The target is a CAP-Gly domain-containing protein from Spiruromorpha.

Target sequence, possibly a single domain: MIQASNEGELISKRDIGKKVIVGRVGSGTLMYVGPVEGKTGIFCGIELDRPEGKHDGTYQGIAYFHCAPQHGIFAPSYKVELLQQVPISVKREESSKKFYN

Starting nanobody, numbered sequentially along the chain: QVQLVESGGGVVQPGRSLRLSCAASGSISSFLRMGWYRQAPGKQRELVASIFIASDITNYADSVKGRFTISRDNSKNTMYLQMNSLKPEDTAVYYCYAWRILSEIEGRINGKVYWGQGTQVTVSS

Modelled complex:
């Protein structure tokens, strides 16, 4: 696959709430972007769609976000890709009026 | 400090609709995220739907996509869950929740989750 996210865009706090995919793990909702105590670099906190995570948004005593138990993970930001949104209008119709201002 | 109060639960036949309401005692524009969880007997509480207040981004569990719609009315400080085409598998206690970041100082987040009391939804013939 030649792209898994929009070209030229980096994951940032403005993307919180968007759907993401985490390599080797699965899909979820982006809940946190920033440093994690005891780790180097920028991490994403993710609420996974399935209970395949490690925590509930609290990691080593610090609550970075909230989700159901076993749905939370942290991954280095480079392992996290925004799921590309393809508006229905882009796929078939007069979507240009929805796609543009 | 903030209280969330659900209403709208009940007993209905399969294929019918219900609308749940979650009234907040304060402004819902102060939350980062609000949503609905449900818990069936013997199962873990699961996310049903959520909305990020500033961006209006919504997310739904796969099991309810196309049938349930989350919405809100800021003027009434109320969030809603419209549940259409109800199935017996939707039987659960439904909980309203909200998440707010109270402070973020030097990377340390101080957030709080608020839960409603729950409202029972039973879908049964």
């Amino acid at each position: 696959m030649i792209q898994a996210s929009n070209e030229g865009e980096l994951i940032s706090k403005r993307d919180i709430g968007k759907k993401v995919i985490v390599g080797r793990v699965g899909s979820g909702t982006l809940m946190y972007v920033g440093p994690v105590e005891g780790k180097t670099g920028i991490f994403c906190g993710i609420e996974l769609d399935r209970p395949e995570g490690k925590h509930d948004g609290t990691y080593q005593g610090i609550a970075y976000f909230h989700c159901a138990p076993q749905h939370g993970i942290f991954a280095p930001s480079y392992k996290v890709e925004l799921l590309q949104q393809v508006p229905i209008s882009v796929k078939r119709e007069e979507s240009s009026k929805k796609f543009y201002n | 400090q903030v209280q969330l109060v659900e209403s709208g639960g009940g007993v209905v036949q399969p294929g019918r609709s219900l609308r749940l309401s979650c009234a907040a005692s304060g402004s819902i524009s102060s939350f980062l995220r609000m949503g609905w969880y449900r818990q069936a007997p013997g199962k873990q509480r699961e996310l049903v739907a959520s909305i990020f207040i500033a961006s209006d981004i919504t997310n739904y569990a796969d099991s309810v996509k196309g049938r349930f719609t989350i919405s809100r009315d800021n003027s009434k400080n109320t969030m809603y869950l419209q549940m259409n085409s109800l199935k017996p598998e939707d039987t659960a206690v439904y909980y309203c929740y909200a998440w707010r970041i109270l402070s973020e100082i030097e990377g340390r987040i101080n957030g709080k989750v608020y839960w409603g009391q729950g409202t029972q939804v039973t879908v049964s013939s």

All structures and binding effects here are computed predictions, and none has been measured.

The binder's Trp99, in CDR3, rests against the target's Phe65 and His66, and Val113 in the same loop also meets His66. Does swapping tryptophan 99 to phenylalanine and valine 113 to aspartate weaken the interaction?

Prediction: Yes, it weakens greatly, and the starting design remains the baseline. The variant has no reliable modelled pose. A charge may be costly where valine covered the histidine ring, but the two swaps cannot be judged separately here.

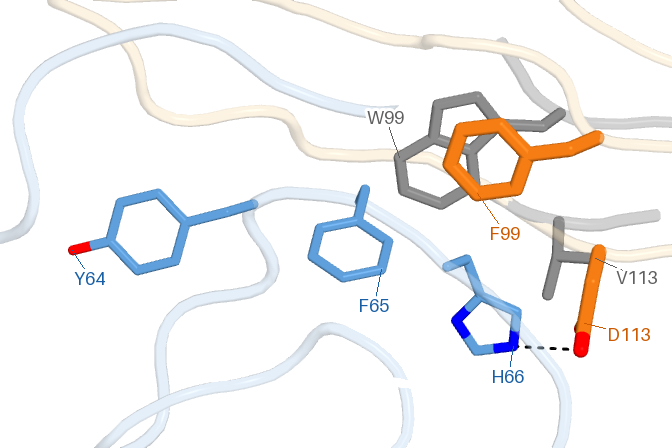
Tryptophan 99 to phenylalanine and valine 113 to aspartate near target Tyr64, Phe65 and His66, with old side chains gray, new ones orange and target residues blue. Only one of the repeated predictions is pictured each time, with dashes for its possible hydrogen bonds; the text follows the consensus of the predictions, so the two can differ.

In CDR1, Arg33 lies against the target's Met31 and forms a salt bridge with its Glu47, while Arg108 in CDR3 only grazes target Glu37. Does the variant with arginine 33 to alanine and arginine 108 to glycine enhance binding?

Prediction: No, it reduces binding sharply, and no dependable pose emerges. Losing the Glu47 salt bridge is a plausible cause, though glycine could also loosen CDR3.

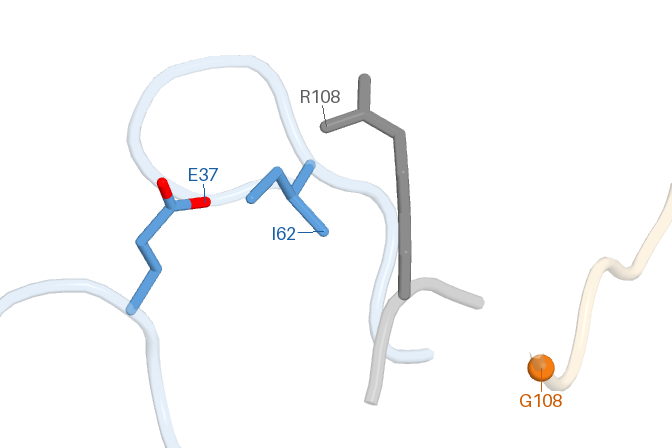
Arginine 108 to glycine, overlaid on the baseline's pose, near target Glu37 and Ile62.

The binder's Ile109, in CDR3, touches the target's Tyr32 and Tyr64, and Trp99 sits on Phe65 and His66. How does tryptophan 99 to phenylalanine with isoleucine 109 to proline compare with the baseline?

Prediction: It probably outperforms the baseline, and both swaps carry forward. Phe99 spans target Ala63, Tyr64, Phe65 and His66, Pro109 meets Ile62 and Tyr64, and the binder's Tyr97 now reaches His66. The smaller ring may seat more snugly while proline steadies the loop, though neither swap earns the credit alone. Since Phe99 is acceptable here, suspicion for the first variant shifts toward Asp113.

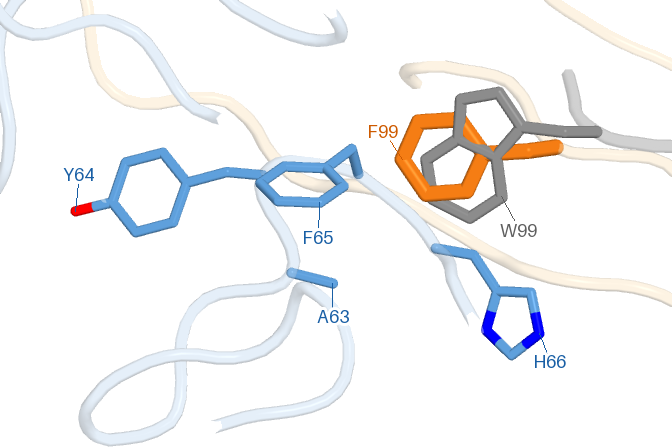
Tryptophan 99 to phenylalanine beside target Ala63, Tyr64, Phe65 and His66.

Glu106, in the binder's CDR3, has no lasting contact with the target. Is glutamate 106 to alanine expected to be affinity-enhancing or affinity-reducing?

Prediction: Expected to be neither, so the baseline keeps glutamate. Alanine also stays clear of the target, which suggests that this side chain contributes little to the interface.

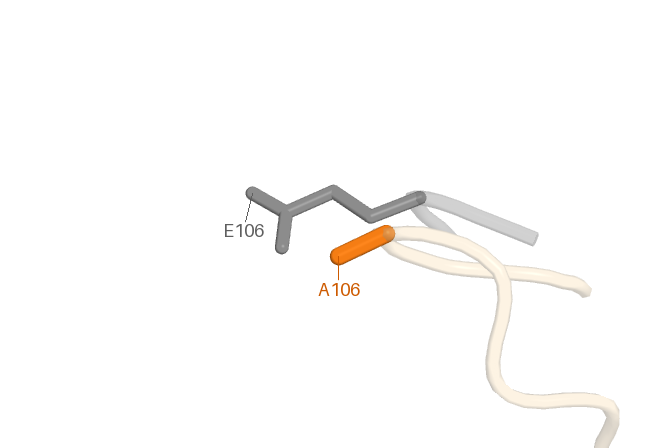
Glutamate 106 to alanine, with no target residue near enough to draw.

The binder's Phe99 covers the target from Ala63 to His66, and Val113 adjoins His66. Does the nanobody bind better with phenylalanine 99 to leucine and valine 113 to threonine?

Prediction: No, much worse, and the variant is dropped. It cannot be placed on the target with confidence. Leucine is hydrophobic but lacks a flat aromatic face, which may matter on this ring-rich patch, although threonine's part is not separated out.

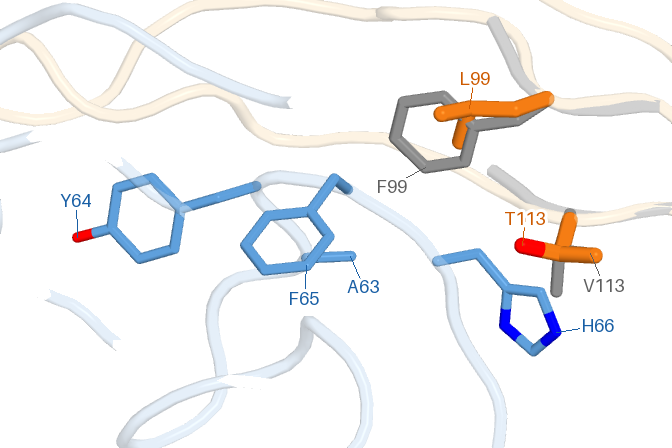
Phenylalanine 99 to leucine and valine 113 to threonine, overlaid on the baseline's pose, near target Ala63 through His66.

Ile57, in CDR2, nestles against the target's Gly17. Does isoleucine 57 to proline weaken the interaction?

Prediction: Yes, it weakens substantially, so isoleucine stays. Proline still touches Gly17, so the contacts do not explain the drop. Its ring restricts the backbone and removes an amide hydrogen, which might distort CDR2.

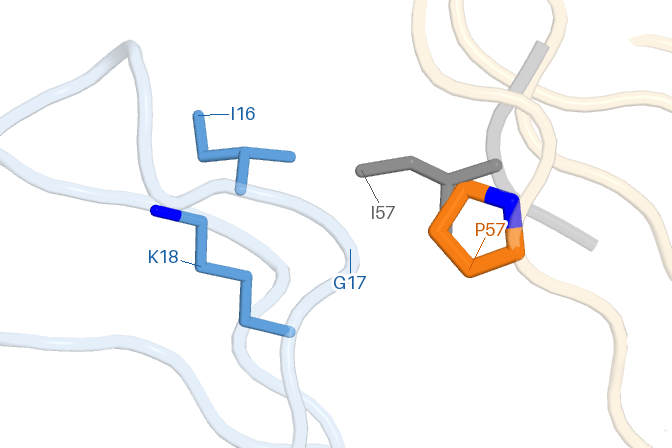
Isoleucine 57 to proline near target Ile16, Gly17 and Lys18.

In the baseline, the binder's Arg108 leans on target Glu37 and makes a salt bridge with it, while Ile57 meets Gly17. Does the variant with isoleucine 57 to asparagine and arginine 108 to lysine enhance binding?

Prediction: No, it reduces binding, and neither swap is kept. Asn57 still meets Gly17, Lys108 preserves the salt bridge and adds Ile62, and the binder's Asn59 gains a hydrogen bond to target Thr29. Nothing there accounts for the loss. Position 57 may prefer a hydrophobic side chain, but lysine could share the blame.

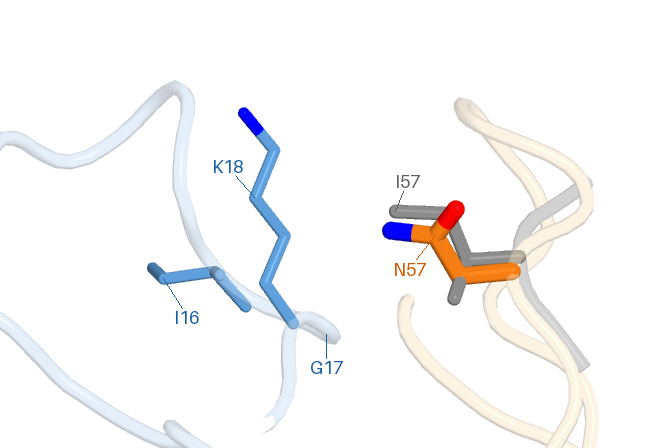
Isoleucine 57 to asparagine near target Ile16, Gly17 and Lys18.

The binder's Arg108 is still paired with the target's Glu37. How does arginine 108 to isoleucine measure up against the baseline?

Prediction: It probably outperforms the baseline and replaces it. The salt bridge is gone, but Ile108 fits against target Pro35, Val36, Glu37 and Ile62. The binder's framework Tyr37 picks up target Ala68, while Pro109 lets go of Ile62. Covering this largely nonpolar patch seems worth more than a surface ion pair that must compete with water.

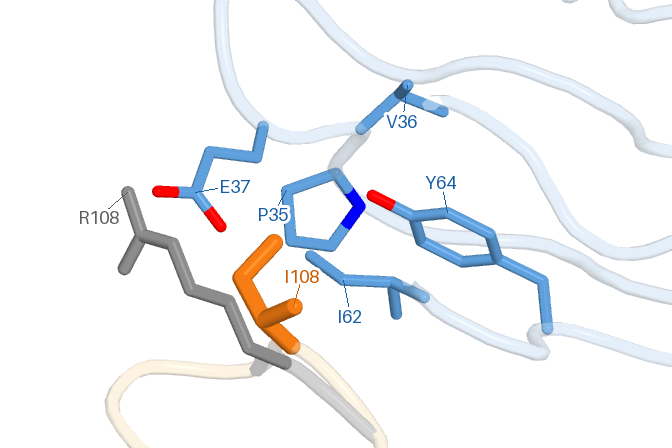
Arginine 108 to isoleucine among target Pro35, Val36, Glu37, Ile62 and Tyr64.

In this baseline, the binder's Phe99 lies along target Ala63, Tyr64 and Phe65. Is phenylalanine 99 to glutamine expected to raise or lower affinity?

Prediction: Expected to lower it considerably, so phenylalanine stays. Gln99 touches target His66 and hydrogen-bonds to its backbone, but abandons the ring's partners. The binder's Tyr37 also loses His66 and Ala68, including a hydrogen bond to the Ala68 backbone. A new polar link apparently cannot replace broad aromatic packing.

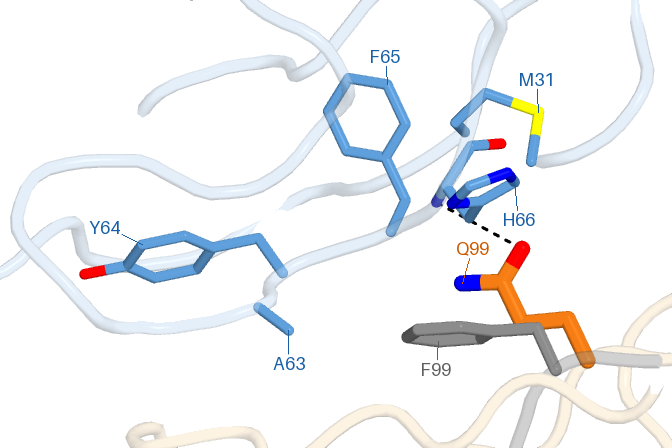
Phenylalanine 99 to glutamine near target Met31 and Ala63 through His66.

The binder's Ile108 contacts target Pro35, Val36, Glu37 and Ile62, and Val113 contacts His66. Does the nanobody bind better with isoleucine 108 to methionine and valine 113 to glutamine?

Prediction: No, far worse, and the baseline stands. Met108 keeps the same partners, Gln113 stays on His66 and adds a hydrogen bond, and Pro109 regains Ile62. However, the binder's Tyr37 comes away from His66 and Ala68. The longer glutamine may crowd that corner, or flexible methionine may anchor the loop less firmly.

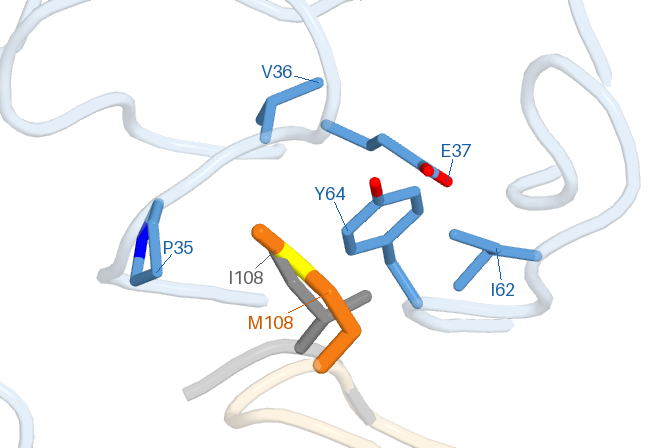
Isoleucine 108 to methionine among target Pro35, Val36, Glu37, Ile62 and Tyr64.

The binder's Pro109 sits against target Tyr32 and Tyr64, with Val113 still on His66. Does proline 109 to arginine with valine 113 to threonine weaken the interaction?

Prediction: No, the interaction is essentially unaffected, and the baseline is retained. Arg109 holds only Tyr32, and Ile108 loses Val36. Perhaps in compensation, the binder's Asn110 reaches Ile62 and hydrogen-bonds to the Ala63 backbone, while Thr113 and Tyr37 both hydrogen-bond to His66. Threonine, shaped much like valine, is tolerated here, which points to Leu99 as the likelier problem in their earlier pairing.

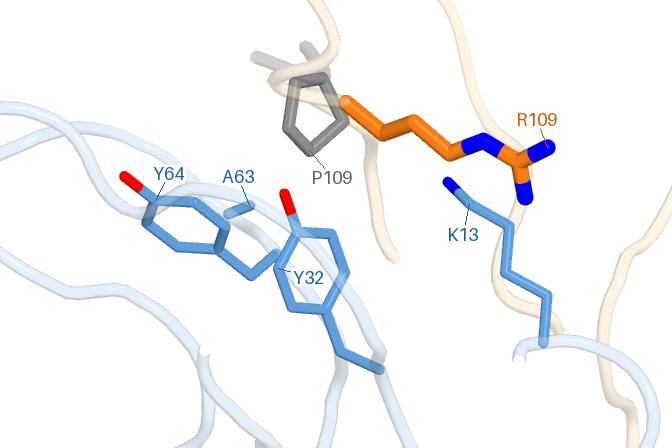
Proline 109 to arginine near target Lys13, Tyr32, Ala63 and Tyr64.

The baseline thus still has Pro109 against the target's Tyr32 and Tyr64. Does the proline 109 to alanine variant enhance binding?

Prediction: No, binding is about the same, and proline stays. Ala109 only brushes target Tyr32, Ile62, Ala63 and Tyr64. The binder's Tyr37 loses Ala68 and Ile108 loses Val36, but Asn110 again finds Ile62 and the Ala63 backbone. The loop seems able to trade one set of contacts for another.

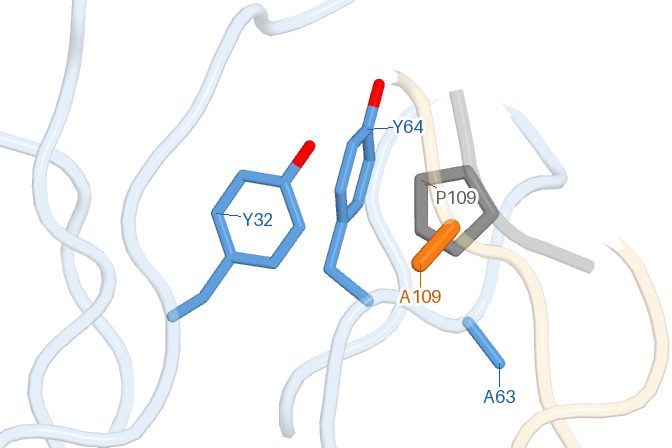
Proline 109 to alanine near target Tyr32, Ala63 and Tyr64.

Asn59, in CDR2, skims the target's Gly17, Lys19 and Thr29, while Tyr97, at the base of CDR3, presses on His66. How does asparagine 59 to serine with tyrosine 97 to asparagine compare with the baseline?

Prediction: It probably outperforms the baseline, and both swaps are adopted. The contacts offer no explanation: Ser59 has no steady partner, Asn97 hardly reaches His66, and the binder's Tyr37 loses its hydrogen bond to the Ala68 backbone. Smaller side chains may relieve crowding, but which swap matters is unknown.

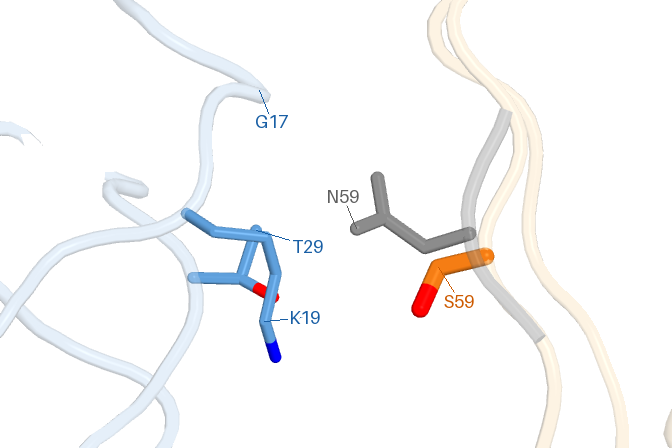
Asparagine 59 to serine near target Gly17, Lys19 and Thr29.

The binder's Pro109 continues to touch target Tyr32 and Tyr64. Is proline 109 to isoleucine, which restores the starting residue, expected to be affinity-enhancing or affinity-reducing?

Prediction: Expected to be reducing, so proline remains. Ile109 holds only Tyr32, and neighboring Ile108 gains Tyr64 while losing Val36. Since alanine and arginine were tolerated, proline's rigidity is probably not essential. Isoleucine's branching close to the backbone may instead suit this part of the loop poorly.

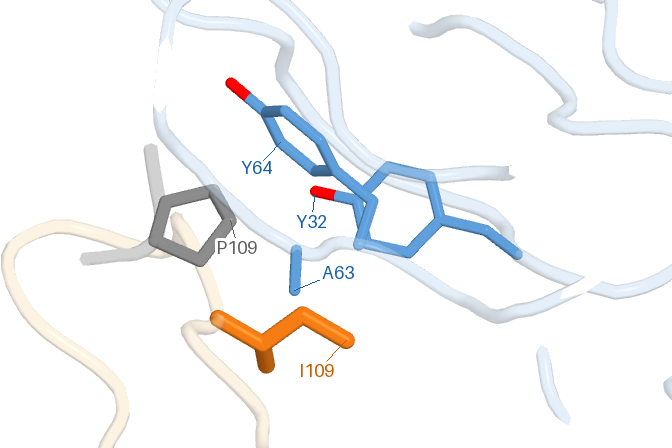
Proline 109 to isoleucine near target Tyr32, Ala63 and Tyr64.

The binder's Phe99 spans target Ala63 through His66, and Ile108 covers Pro35, Val36, Glu37 and Ile62. Does the nanobody bind better with phenylalanine 99 to serine and isoleucine 108 to proline?

Prediction: No, much worse, and both are discarded. Ser99 scarcely reaches His66, and Pro108 retains only Ile62. The binder's Tyr37 leaves His66 and Ala68, and its Gly107 loses a backbone hydrogen bond to target Tyr32. Shrinking both hydrophobic anchors likely strips away too much packing, though their shares cannot be separated.

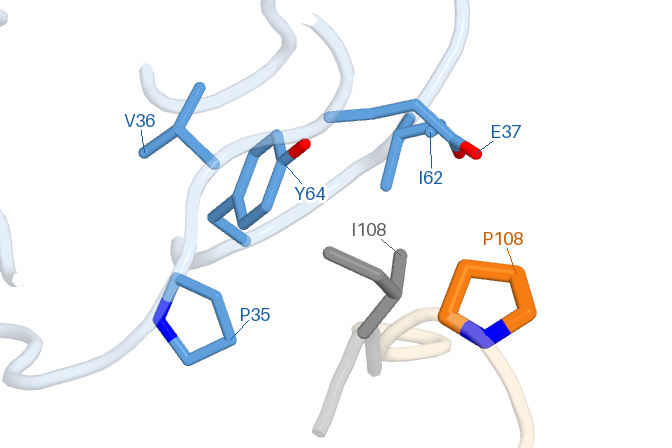
Isoleucine 108 to proline near target Pro35, Val36, Glu37, Ile62 and Tyr64.

The binder's Arg33 now lies on target Met31, pairs with Glu47 and hydrogen-bonds to the His66 backbone. Does arginine 33 to tyrosine weaken the interaction?

Prediction: Yes, it weakens the interaction, so arginine stays. Tyr33 preserves the Met31 contact and the backbone hydrogen bond, but a neutral side chain cannot form the salt bridge. The binder's Phe99 also slips off His66. This lone swap suggests that charge pairing with Glu47 is valuable.

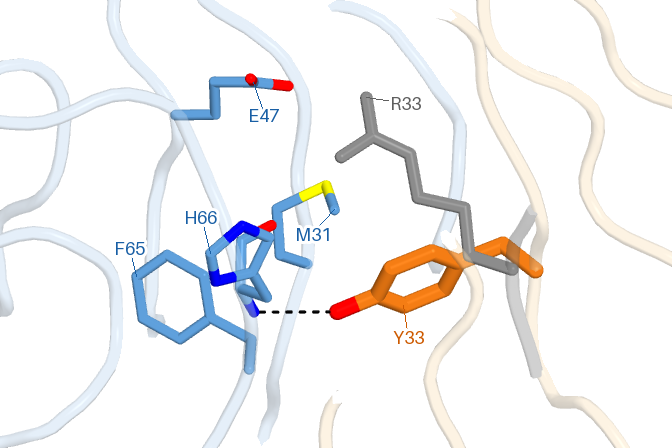
Arginine 33 to tyrosine near target Met31, Glu47, Phe65 and His66.

The binder's Arg33 still engages target Met31, Glu47 and His66, whereas Ser59 has no consistent partner. Does the variant with arginine 33 to histidine and serine 59 to tyrosine enhance binding?

Prediction: No, it reduces binding severely, and the baseline holds. His33 touches Met31 and His66 but makes neither the salt bridge nor the backbone hydrogen bond, and Tyr59 merely grazes target Thr29 and Asp49. Histidine, short and mostly uncharged, is probably a poor stand-in for arginine, though the bulk at 59 may also hurt.

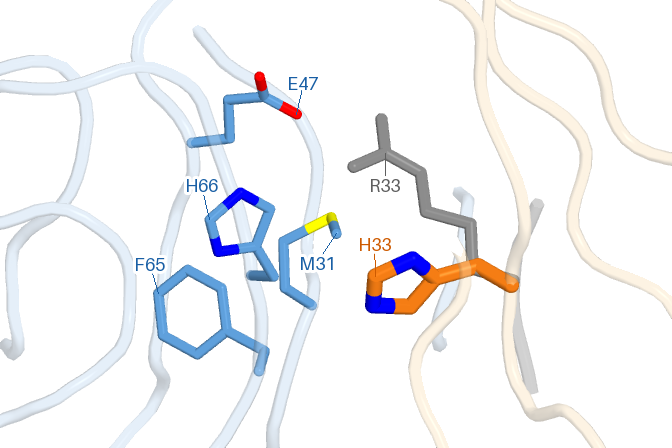
Arginine 33 to histidine near target Met31, Glu47, Phe65 and His66.

The binder's Phe99 rests across target Ala63, Tyr64, Phe65 and His66. How does phenylalanine 99 to isoleucine fare against the baseline?

Prediction: It probably underperforms by a wide margin, and phenylalanine is kept. No trustworthy pose is found. With nothing else changed, this suggests that hydrophobicity alone is insufficient and that the site needs a flat aromatic ring.

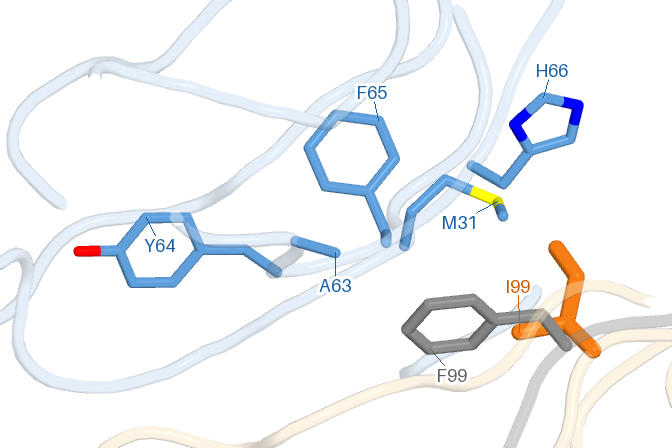
Phenylalanine 99 to isoleucine near target Met31 and Ala63 through His66.

The best design overall carries asparagine 59 to serine, tyrosine 97 to asparagine, tryptophan 99 to phenylalanine, arginine 108 to isoleucine and isoleucine 109 to proline. It is predicted to bind far better than the starting nanobody, with a confidently modelled interface.

Final sequence: QVQLVESGGGVVQPGRSLRLSCAASGSISSFLRMGWYRQAPGKQRELVASIFIASDITSYADSVKGRFTISRDNSKNTMYLQMNSLKPEDTAVYYCNAFRILSEIEGIPNGKVYWGQGTQVTVSS

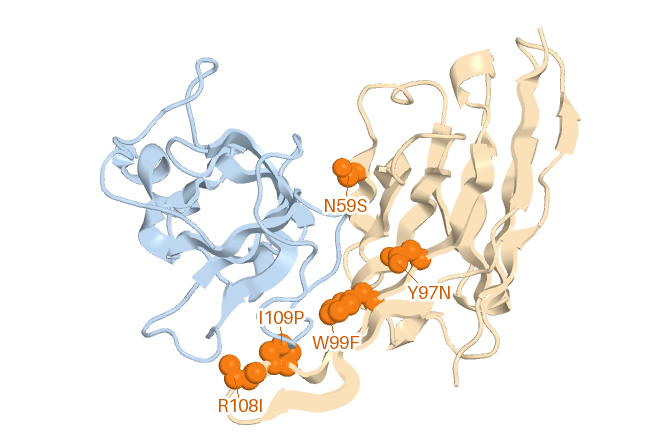
The final complex, with the target pale blue, the binder pale orange and the side chains that differ from the start as orange spheres.

For this target, the predictions favor an aromatic ring at binder position 99, lying along target Ala63 to His66, and a branched hydrophobic side chain at 108, covering Pro35, Val36, Glu37 and Ile62. They favor arginine at 33, where it reaches Met31, Glu47 and the His66 backbone. In CDR2, isoleucine is preferred at 57 beside target Gly17, and the untested Phe52 covers Ile16, Gly17, Thr29 and Met31.

Around target His66, a compact valine or threonine suits position 113, alongside framework Tyr37 and Trp115. Backbone hydrogen bonds from the binder's Gly107 to target Tyr32 and from Gly111 to Ala63 help fasten CDR3. Position 109 accepts proline or alanine, Glu106 appears dispensable, and serine at 59 with asparagine at 97 is favored as a pair.

The predictions argue against non-aromatic residues at 99, losing the charge at 33, proline at 57 and isoleucine at 109. Aspartate and glutamine at 113 also look risky, though each appears only alongside another swap.